# Nanobody mutations against an SMI1/KNR4 family protein

The target is an SMI1/KNR4 family protein from Pseudomonadota.

Target sequence: MWKSLVEGLGKECRFETQANNSEIAVAEAKLNVVLPDALKACLLESNGIFGEYDLGLVWSIERIISTNIEFRESTEFSELYMPFDSMLFFADAGNGDQFFFPLQSSKVRRNDVFVWSHEDDSRNWVAPSMQKYIEWWVSGKINV

Starting nanobody, numbered sequentially like the target: EVQLVESGGGLVQAGGSLRLSCVASGITKLSEHLAWYRQPPGNERDWVATIMLSNTYYADSVKGRFTVSRDNAKNTLYLQMNSLEPEDTATYYCWDRLRKIWGQGTLVTVSS

A model of the two together, with the target as the first chain:
């Protein structure tokens, strides 16, 4: 479903060997989060989906773990930006901006995708679901 | 007190390469958010590349040709520029986002 969605959009993307349920459970434990069903399903088809020059259309589970921890634990970033603990980053725009699902009580409770701006710390809505995020980002309708 | 000093600019033929350096002084470690910008003659300063935490990001015009990196032991940010084009002609600046300081700039001229 997710691989065929991306292939059907006509964009050159690189897929990887799928993640498994054990790796997802490790990520949920390390991040203290319940991953949204769409993200889990995507990772179980391909452990990340990458555009030209390693653009993370959807990051690998390893990068999801490392990036969320880095943002949450950076003391230098805490002096510059609002806290990141209510956000689950999963992709990047290639310019430093990061896409995320909002968290409530350690769980993604809505399908909406937002973008974080590295330049001004803004947190703006970009899509009503991960499927629409992929469709709109690949077609150029999301502007970051 | 804290200063960023760029070097490595100069004249190069189209298709050539240059490596720019940005040395930070007056600090114990490099900031976790550093960038390169460039100002073409008669134009505004444009973003080129960023190194932020463990990841790098590039403007579309330089992807695949430029590489940003850092050497924490030397407090130095680098920009490796390959396959240079005349449109890359500019003064290149390093930017420390956390400290909000600019370097003085280094001129790169790419001749056709």

Every structure here is a prediction, and every statement about binding is inferred from those structures rather than measured.

1. The first mutant combines S54D, Y57F and R97F, and is predicted to weaken binding greatly relative to the starting design, the initial baseline. In the baseline's CDR2, S54 hydrogen-bonds to target E70, and Y57 to target R63 and Q98. In CDR3, R97 lies against target L80 and bonds to the backbone of E119. The mutant cannot be placed reliably, but aspartate would bring negative charge near E70, and neither phenylalanine side chain can form those bonds.

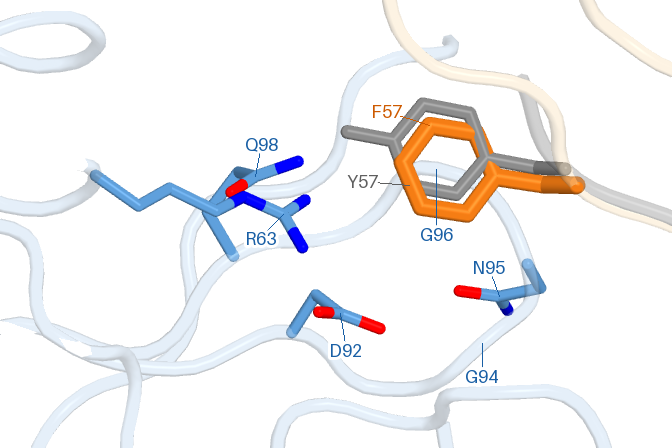
Y57F is shown with target R63, D92, G94, N95, G96 and Q98, with the old side chain gray, the new one orange and target residues blue. The close-ups each come from a single predicted structure, whose polar contacts are dashed; a bond that most other predictions lack is treated as absent in the text.

2. With S54Y and R97T, predicted binding is again much weaker, and no dependable complex emerges. Tyrosine may be too bulky where serine meets target E70, while threonine probably falls short of target L80 and E119. Either could be responsible.

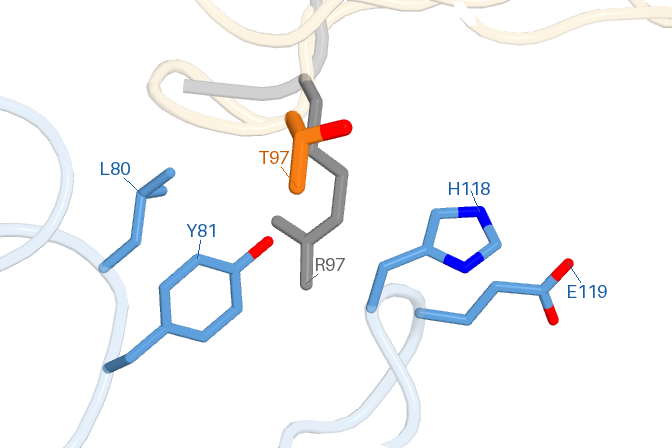
R97T is shown with target L80, Y81, H118 and E119.

3. The CDR1 mutations L30T, S31G and E32D leave predicted binding about the same, and the baseline stands. Binder positions 30 and 31 have little contact to lose. D32 keeps the glutamate's backbone hydrogen bond to target E76, adds a bond to S74 and touches F77. Elsewhere, binder R99 gains a salt bridge to target E76, but binder H33 loses target Y81 and H118, so gains and losses may cancel.

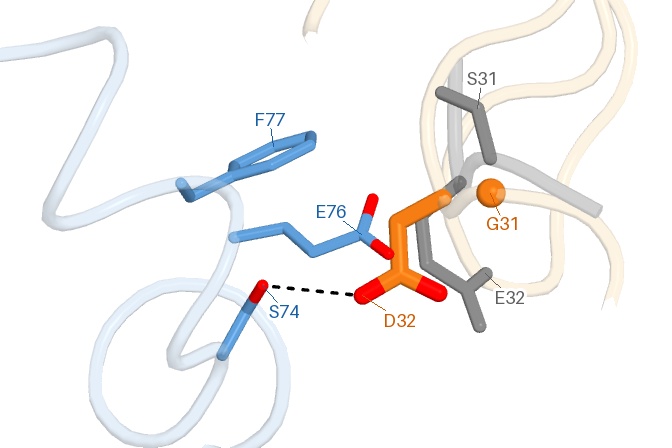
E32D and S31G are shown with target S74, E76 and F77.

4. Together, K29E, L53I and R97M are predicted to weaken binding sharply. The charge reversal at binder position 29 removes a salt bridge to target E76. Binder L53 nestles against target E70, F71 and F77, whereas isoleucine, branched nearer the backbone, keeps only E70. M97 still touches target L80 but loses the bond to the E119 backbone. The nanobody also shifts, making the individual effects hard to separate.

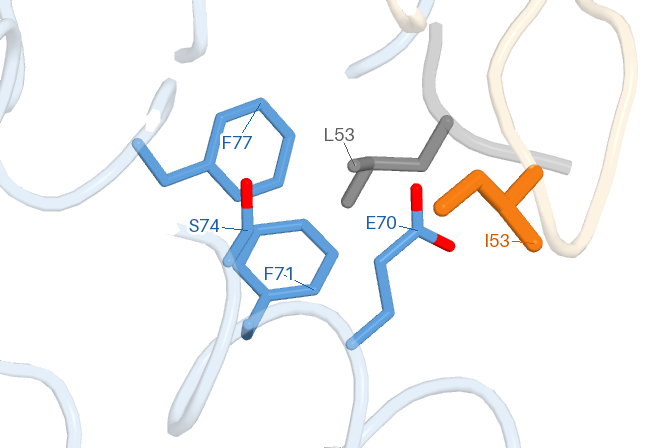
L53I is shown with target E70, F71, S74 and F77.

5. A mutant carrying T28K, E32D and N55R shows no appreciable change in predicted binding and is not kept. Binder position 28 stays clear of the target, and D32 meets target E76 much as glutamate does. In CDR2, N55 hydrogen-bonds to target R63; arginine instead places a like charge beside it, and binder Y57 loses its own bond to R63. That this costs so little suggests a forgiving position.

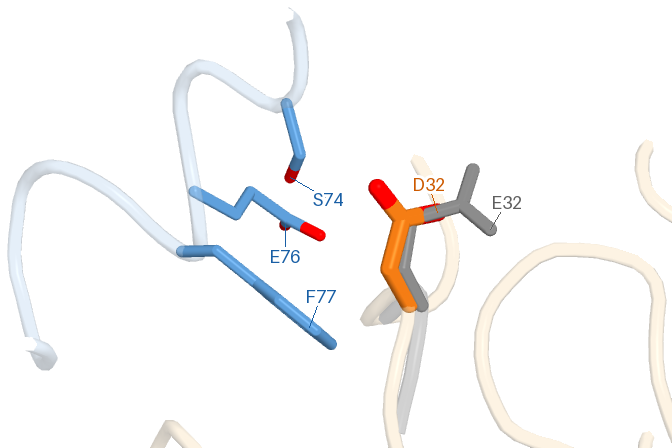
E32D is shown with target S74, E76 and F77.

6. Introducing S31F, H33F and N55Y also leaves predicted binding essentially unchanged. Binder F31 reaches target E76, F77 and L80, while Y55 lies along the helix bearing R63 and hydrogen-bonds to S66, T67 and E70. However, F33 lacks the histidine's bond to target Y81, binder M52 loses target H118, and binder Y57 loses its bond to Q98. The added surface brings no net gain, and the baseline stays.

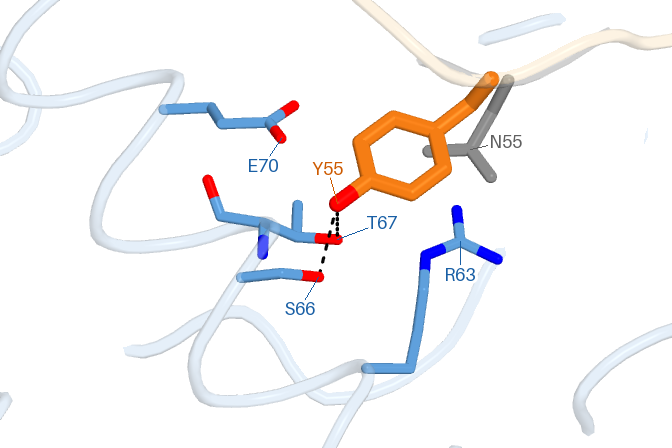
N55Y is shown with target R63, S66, T67 and E70.

7. The combination S31G, N55A and R97K is predicted to strengthen binding and becomes the baseline. Binder K97 keeps the bond to the target E119 backbone and rests against Y81 and E119 instead of L80, its positive charge suiting the nearby glutamate. G31 only grazes target E76, and A55 gives up the bond to R63. Binder K29 and H33 also lose their bonds to target E76 and Y81. Lysine may simply fit better, but the contacts do not clearly explain the gain.

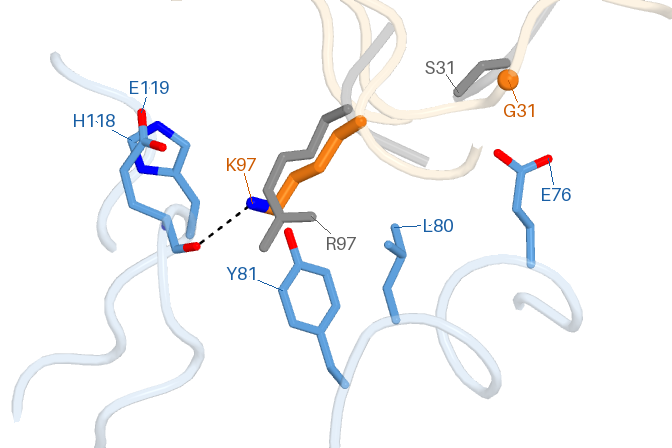
R97K and S31G are shown with target E76, L80, Y81, H118 and E119.

8. Applied to this baseline, A55E, K97Y and L98V are predicted to weaken binding. Binder E55 forms a salt bridge with target R63, but Y97, although it touches target H118 and E119, lacks the lysine's charge and its bond to the E119 backbone. The shorter V98 keeps target E76 and L80 and loses E79. These CDR3 losses plausibly outweigh the new salt bridge.

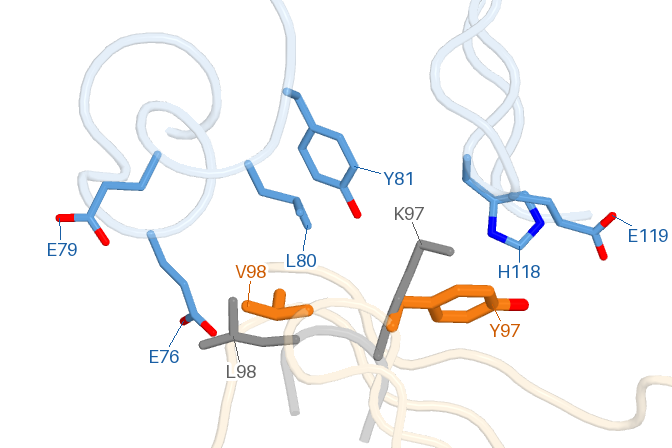
K97Y and L98V are shown with target E76, E79, L80, Y81, H118 and E119.

9. Predicted binding weakens with H33E, A55W and Y57S. Binder E33 stays against target F77 and bonds to Y81, while W55 spreads over target W59, R63, T67 and D92. Binder Y57 covers target D92 and the G94–G96 loop and bonds to R63 and Q98; serine retains only the contact with N95. Glycines leave backbone exposed for a flat ring to lie on, and the neighboring tryptophan apparently cannot make up for that ring's removal.

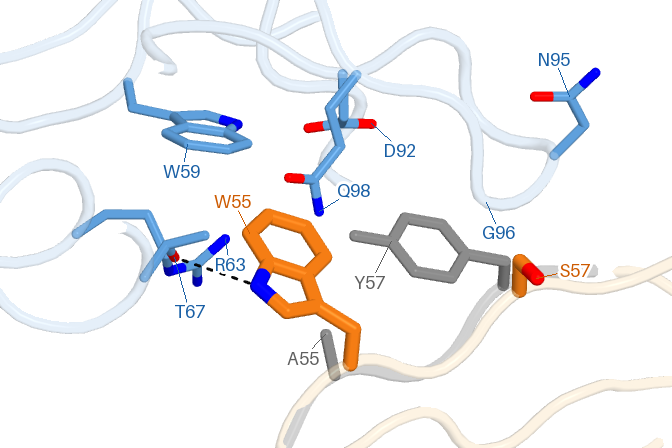
Y57S and A55W are shown with target W59, R63, T67, D92, N95, G96 and Q98.

10. Pairing E32K with S54G is predicted to weaken binding substantially. Binder K32 preserves both the backbone bond and the packing with target E76, whereas G54 loses the hydrogen bond to target E70 and makes no lasting contact. The missing serine hydroxyl is the more evident explanation, although the charge reversal is not tested alone.

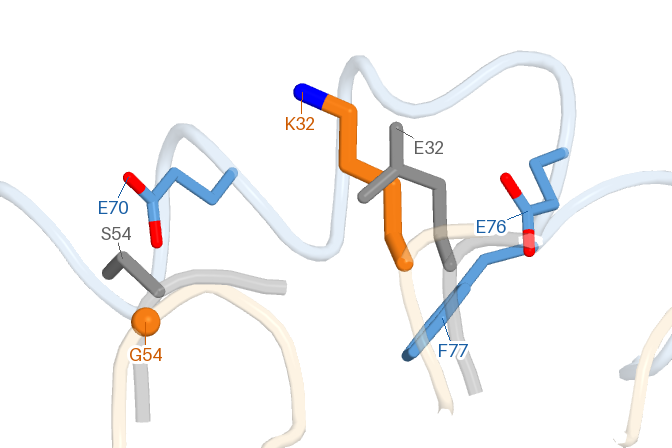
E32K and S54G are shown with target E70, E76 and F77.

11. The CDR2 mutations T50H, L53V and Y57A are predicted to weaken binding severely, leaving no trustworthy placement. Binder T50 has no regular target contact, so histidine adds bulk without an obvious partner. Valine would probably reach less far toward target F71 and F77 than leucine, and alanine would uncover the target's G94–G96 loop.

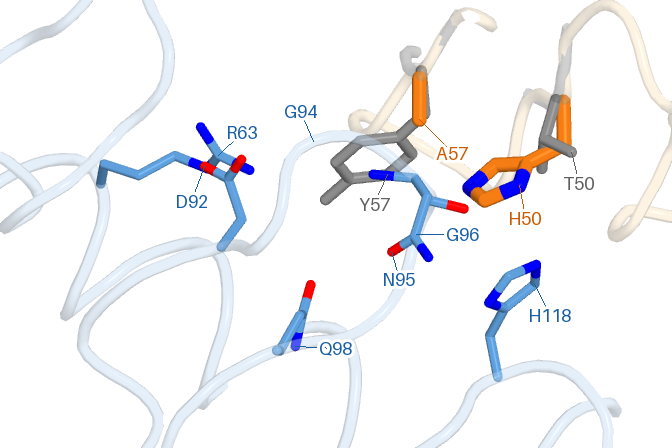
Y57A and T50H are laid onto the baseline's pose, with target R63, D92, G94, N95, G96, Q98 and H118.

12. For S54R, Y57F and K97R, the prediction is much weaker binding, even though binder R54 forms a salt bridge with target E70. F57 covers the same surface as tyrosine but loses the bonds to target R63 and Q98. R97, the starting residue, keeps the E119 backbone bond and loses contact with target Y81. The result suggests that the tyrosine hydroxyl matters, that position 54 needs a small residue, or both.

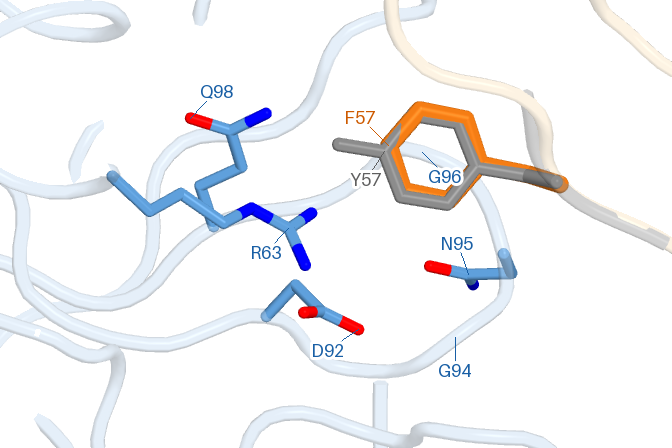
Y57F is shown with target R63, D92, G94, N95, G96 and Q98.

13. Combining E32D with M52N is predicted to weaken binding greatly, and the complex cannot be modelled with confidence. Binder M52 in CDR2 sits among target F71, F77, G96, W116 and H118, a largely aromatic pocket ill suited to a short polar amide. Because E32D is tolerated in mutants 3 and 5, asparagine is the likelier cause.

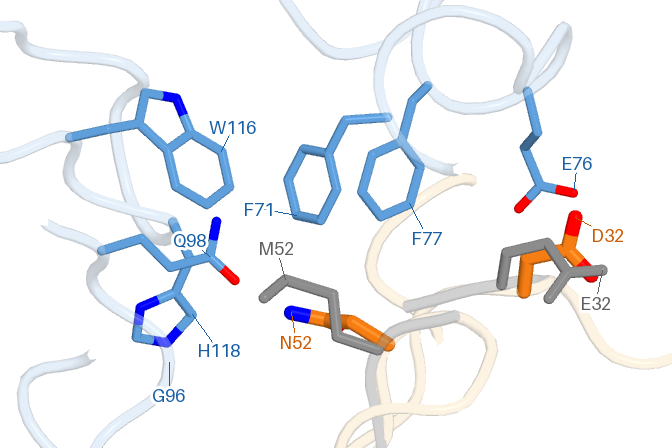
M52N and E32D are laid onto the baseline's pose, with target F71, E76, F77, G96, Q98, W116 and H118.

14. Y58K and L98F have little effect on predicted binding and are not carried forward. Either side chain at binder position 58 merely brushes target G94. F98 keeps the leucine's contacts with target E76 and E79 but loses L80, so the larger ring offers no evident advantage along this helix.

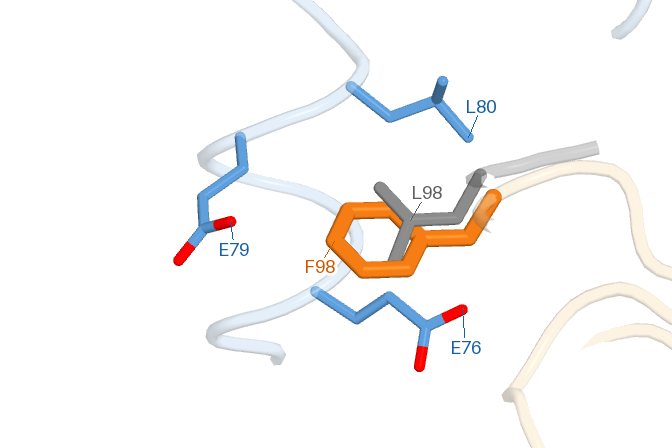
L98F is shown with target E76, E79 and L80.

15. The pair L30T and M52L is predicted to strengthen binding, giving a new baseline. Binder T30 only skims target E76. L52 remains against target F77, G96, W116 and H118, though not F71, and binder H33 trades contact with F77 for a hydrogen bond to Y81. Leucine keeps the pocket's occupant hydrophobic and is less flexible than methionine, which may help. L30T also occurs in the neutral mutant 3, pointing to M52L without isolating it.

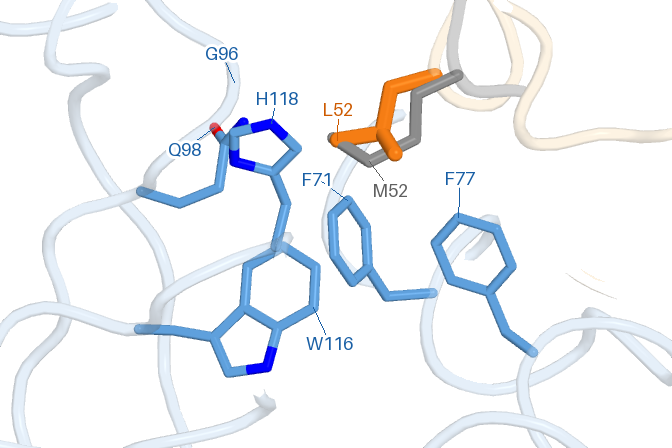
M52L is shown with target F71, F77, G96, Q98, W116 and H118.

16. With G31E, L52N and L53H, predicted binding falls far below the baseline, and the nanobody's position becomes uncertain. Both binder leucines facing the aromatic surface around target F77 are replaced by more polar residues, and E31 would add negative charge near target E76. The outcome resembles that of mutant 13, which also has asparagine at position 52.

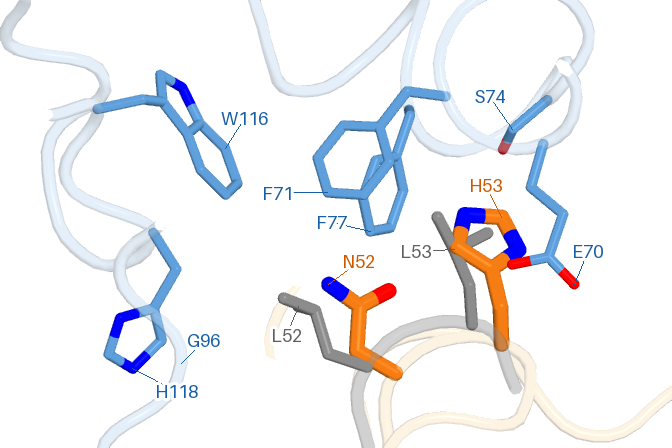
L52N and L53H are laid onto the baseline's pose, with target E70, F71, S74, F77, G96, W116 and H118.

17. G31S and L53F together are predicted to weaken binding markedly. Binder S31, like glycine, hardly meets target E76. F53 keeps target E70, F71 and F77 and adds S74, but neighboring L52 loses target W116 and H118, and binder E32 loses its bond to S74. The larger ring may prop CDR2 away from the pocket, suggesting that shape matters here as well as hydrophobicity.

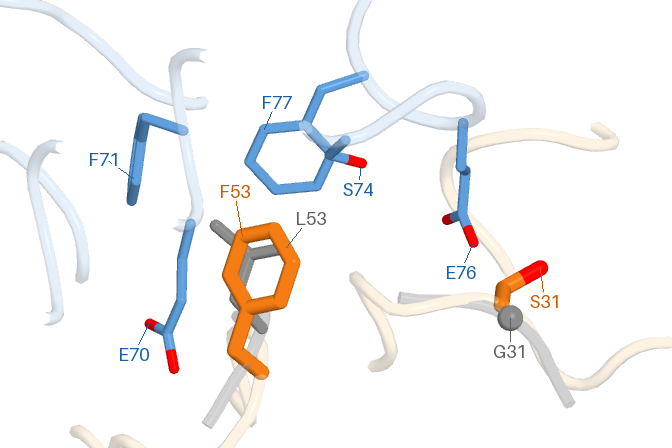
L53F and G31S are shown with target E70, F71, S74, E76 and F77.

18. The mutations E32D, L34M and A55S are predicted to strengthen binding and are kept. Binder D32 reproduces the glutamate's contacts with target S74, E76 and F77, and position 34 stays out of the interface. S55 restores a hydrogen bond to target R63. Binder S54 adds a backbone bond to target E70, L53 reaches S74 and H33 regains F77, although Y57 loses its bond to Q98. CDR2 appears better seated, but no single mutation can be credited.

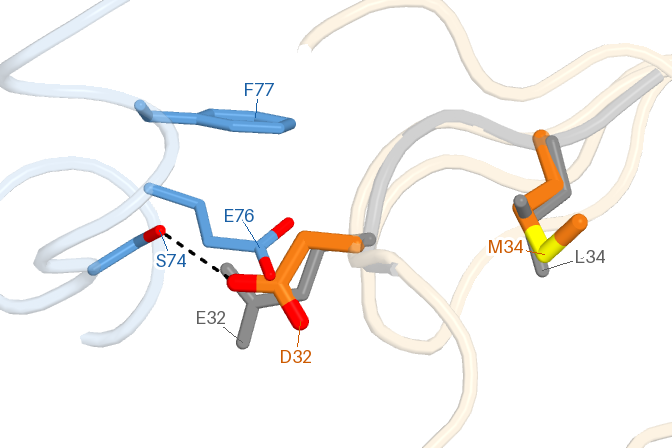
E32D and L34M are shown with target S74, E76 and F77.

Mutant 18 is the best design overall and is predicted to bind much more strongly than the starting nanobody, with a confidently modelled interface. Relative to the start, it carries L30T, S31G, E32D, L34M, M52L, N55S and R97K.

Final sequence: EVQLVESGGGLVQAGGSLRLSCVASGITKTGDHMAWYRQPPGNERDWVATILLSSTYYADSVKGRFTVSRDNAKNTLYLQMNSLEPEDTATYYCWDKLRKIWGQGTLVTVSS

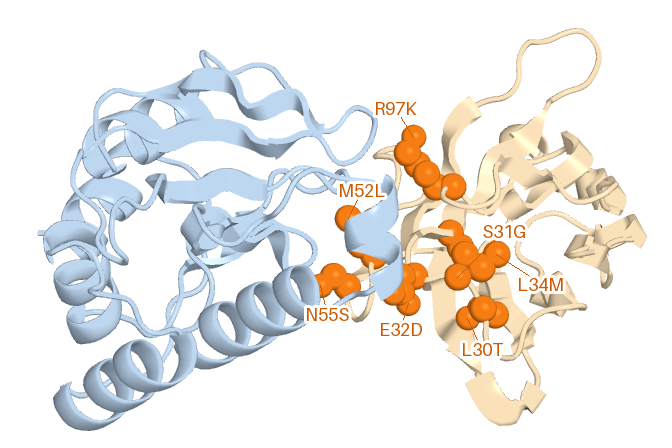
The final complex is shown with the target pale blue, the binder pale orange and the side chains that differ from the start as orange spheres.

The predictions favor an interface centered on CDR2, although every mutant changes several residues, so each preference is an inference. The target's aromatic surface around F71, F77 and H118 suits medium-sized hydrophobic side chains, with leucine favored at both binder positions 52 and 53. A small hydroxyl-bearing serine at 54 serves target E70. Tyrosine at 57 lays its ring over the target's G94–G96 loop and hydrogen-bonds to R63. Position 55 is more permissive, and serine suffices to reach R63.

Around this center, the predictions favor lysine at binder position 97, which in the final model bonds to the backbone of target E119 and forms a salt bridge with its side chain. Leucine at 98 lies along target E76, E79 and L80, and binder R99 pairs with E76. In CDR1, aspartate or glutamate at 32 holds target E76 through a backbone bond despite the like charge, and histidine at 33 can bond to target Y81.

The changes to avoid are asparagine at binder position 52, reshaping L53, replacing S54 or Y57, and uncharged residues at 97, all of which occur only in mutants with weaker predicted binding. Extra aromatic surface or a new salt bridge does not appear to compensate for disturbing these positions.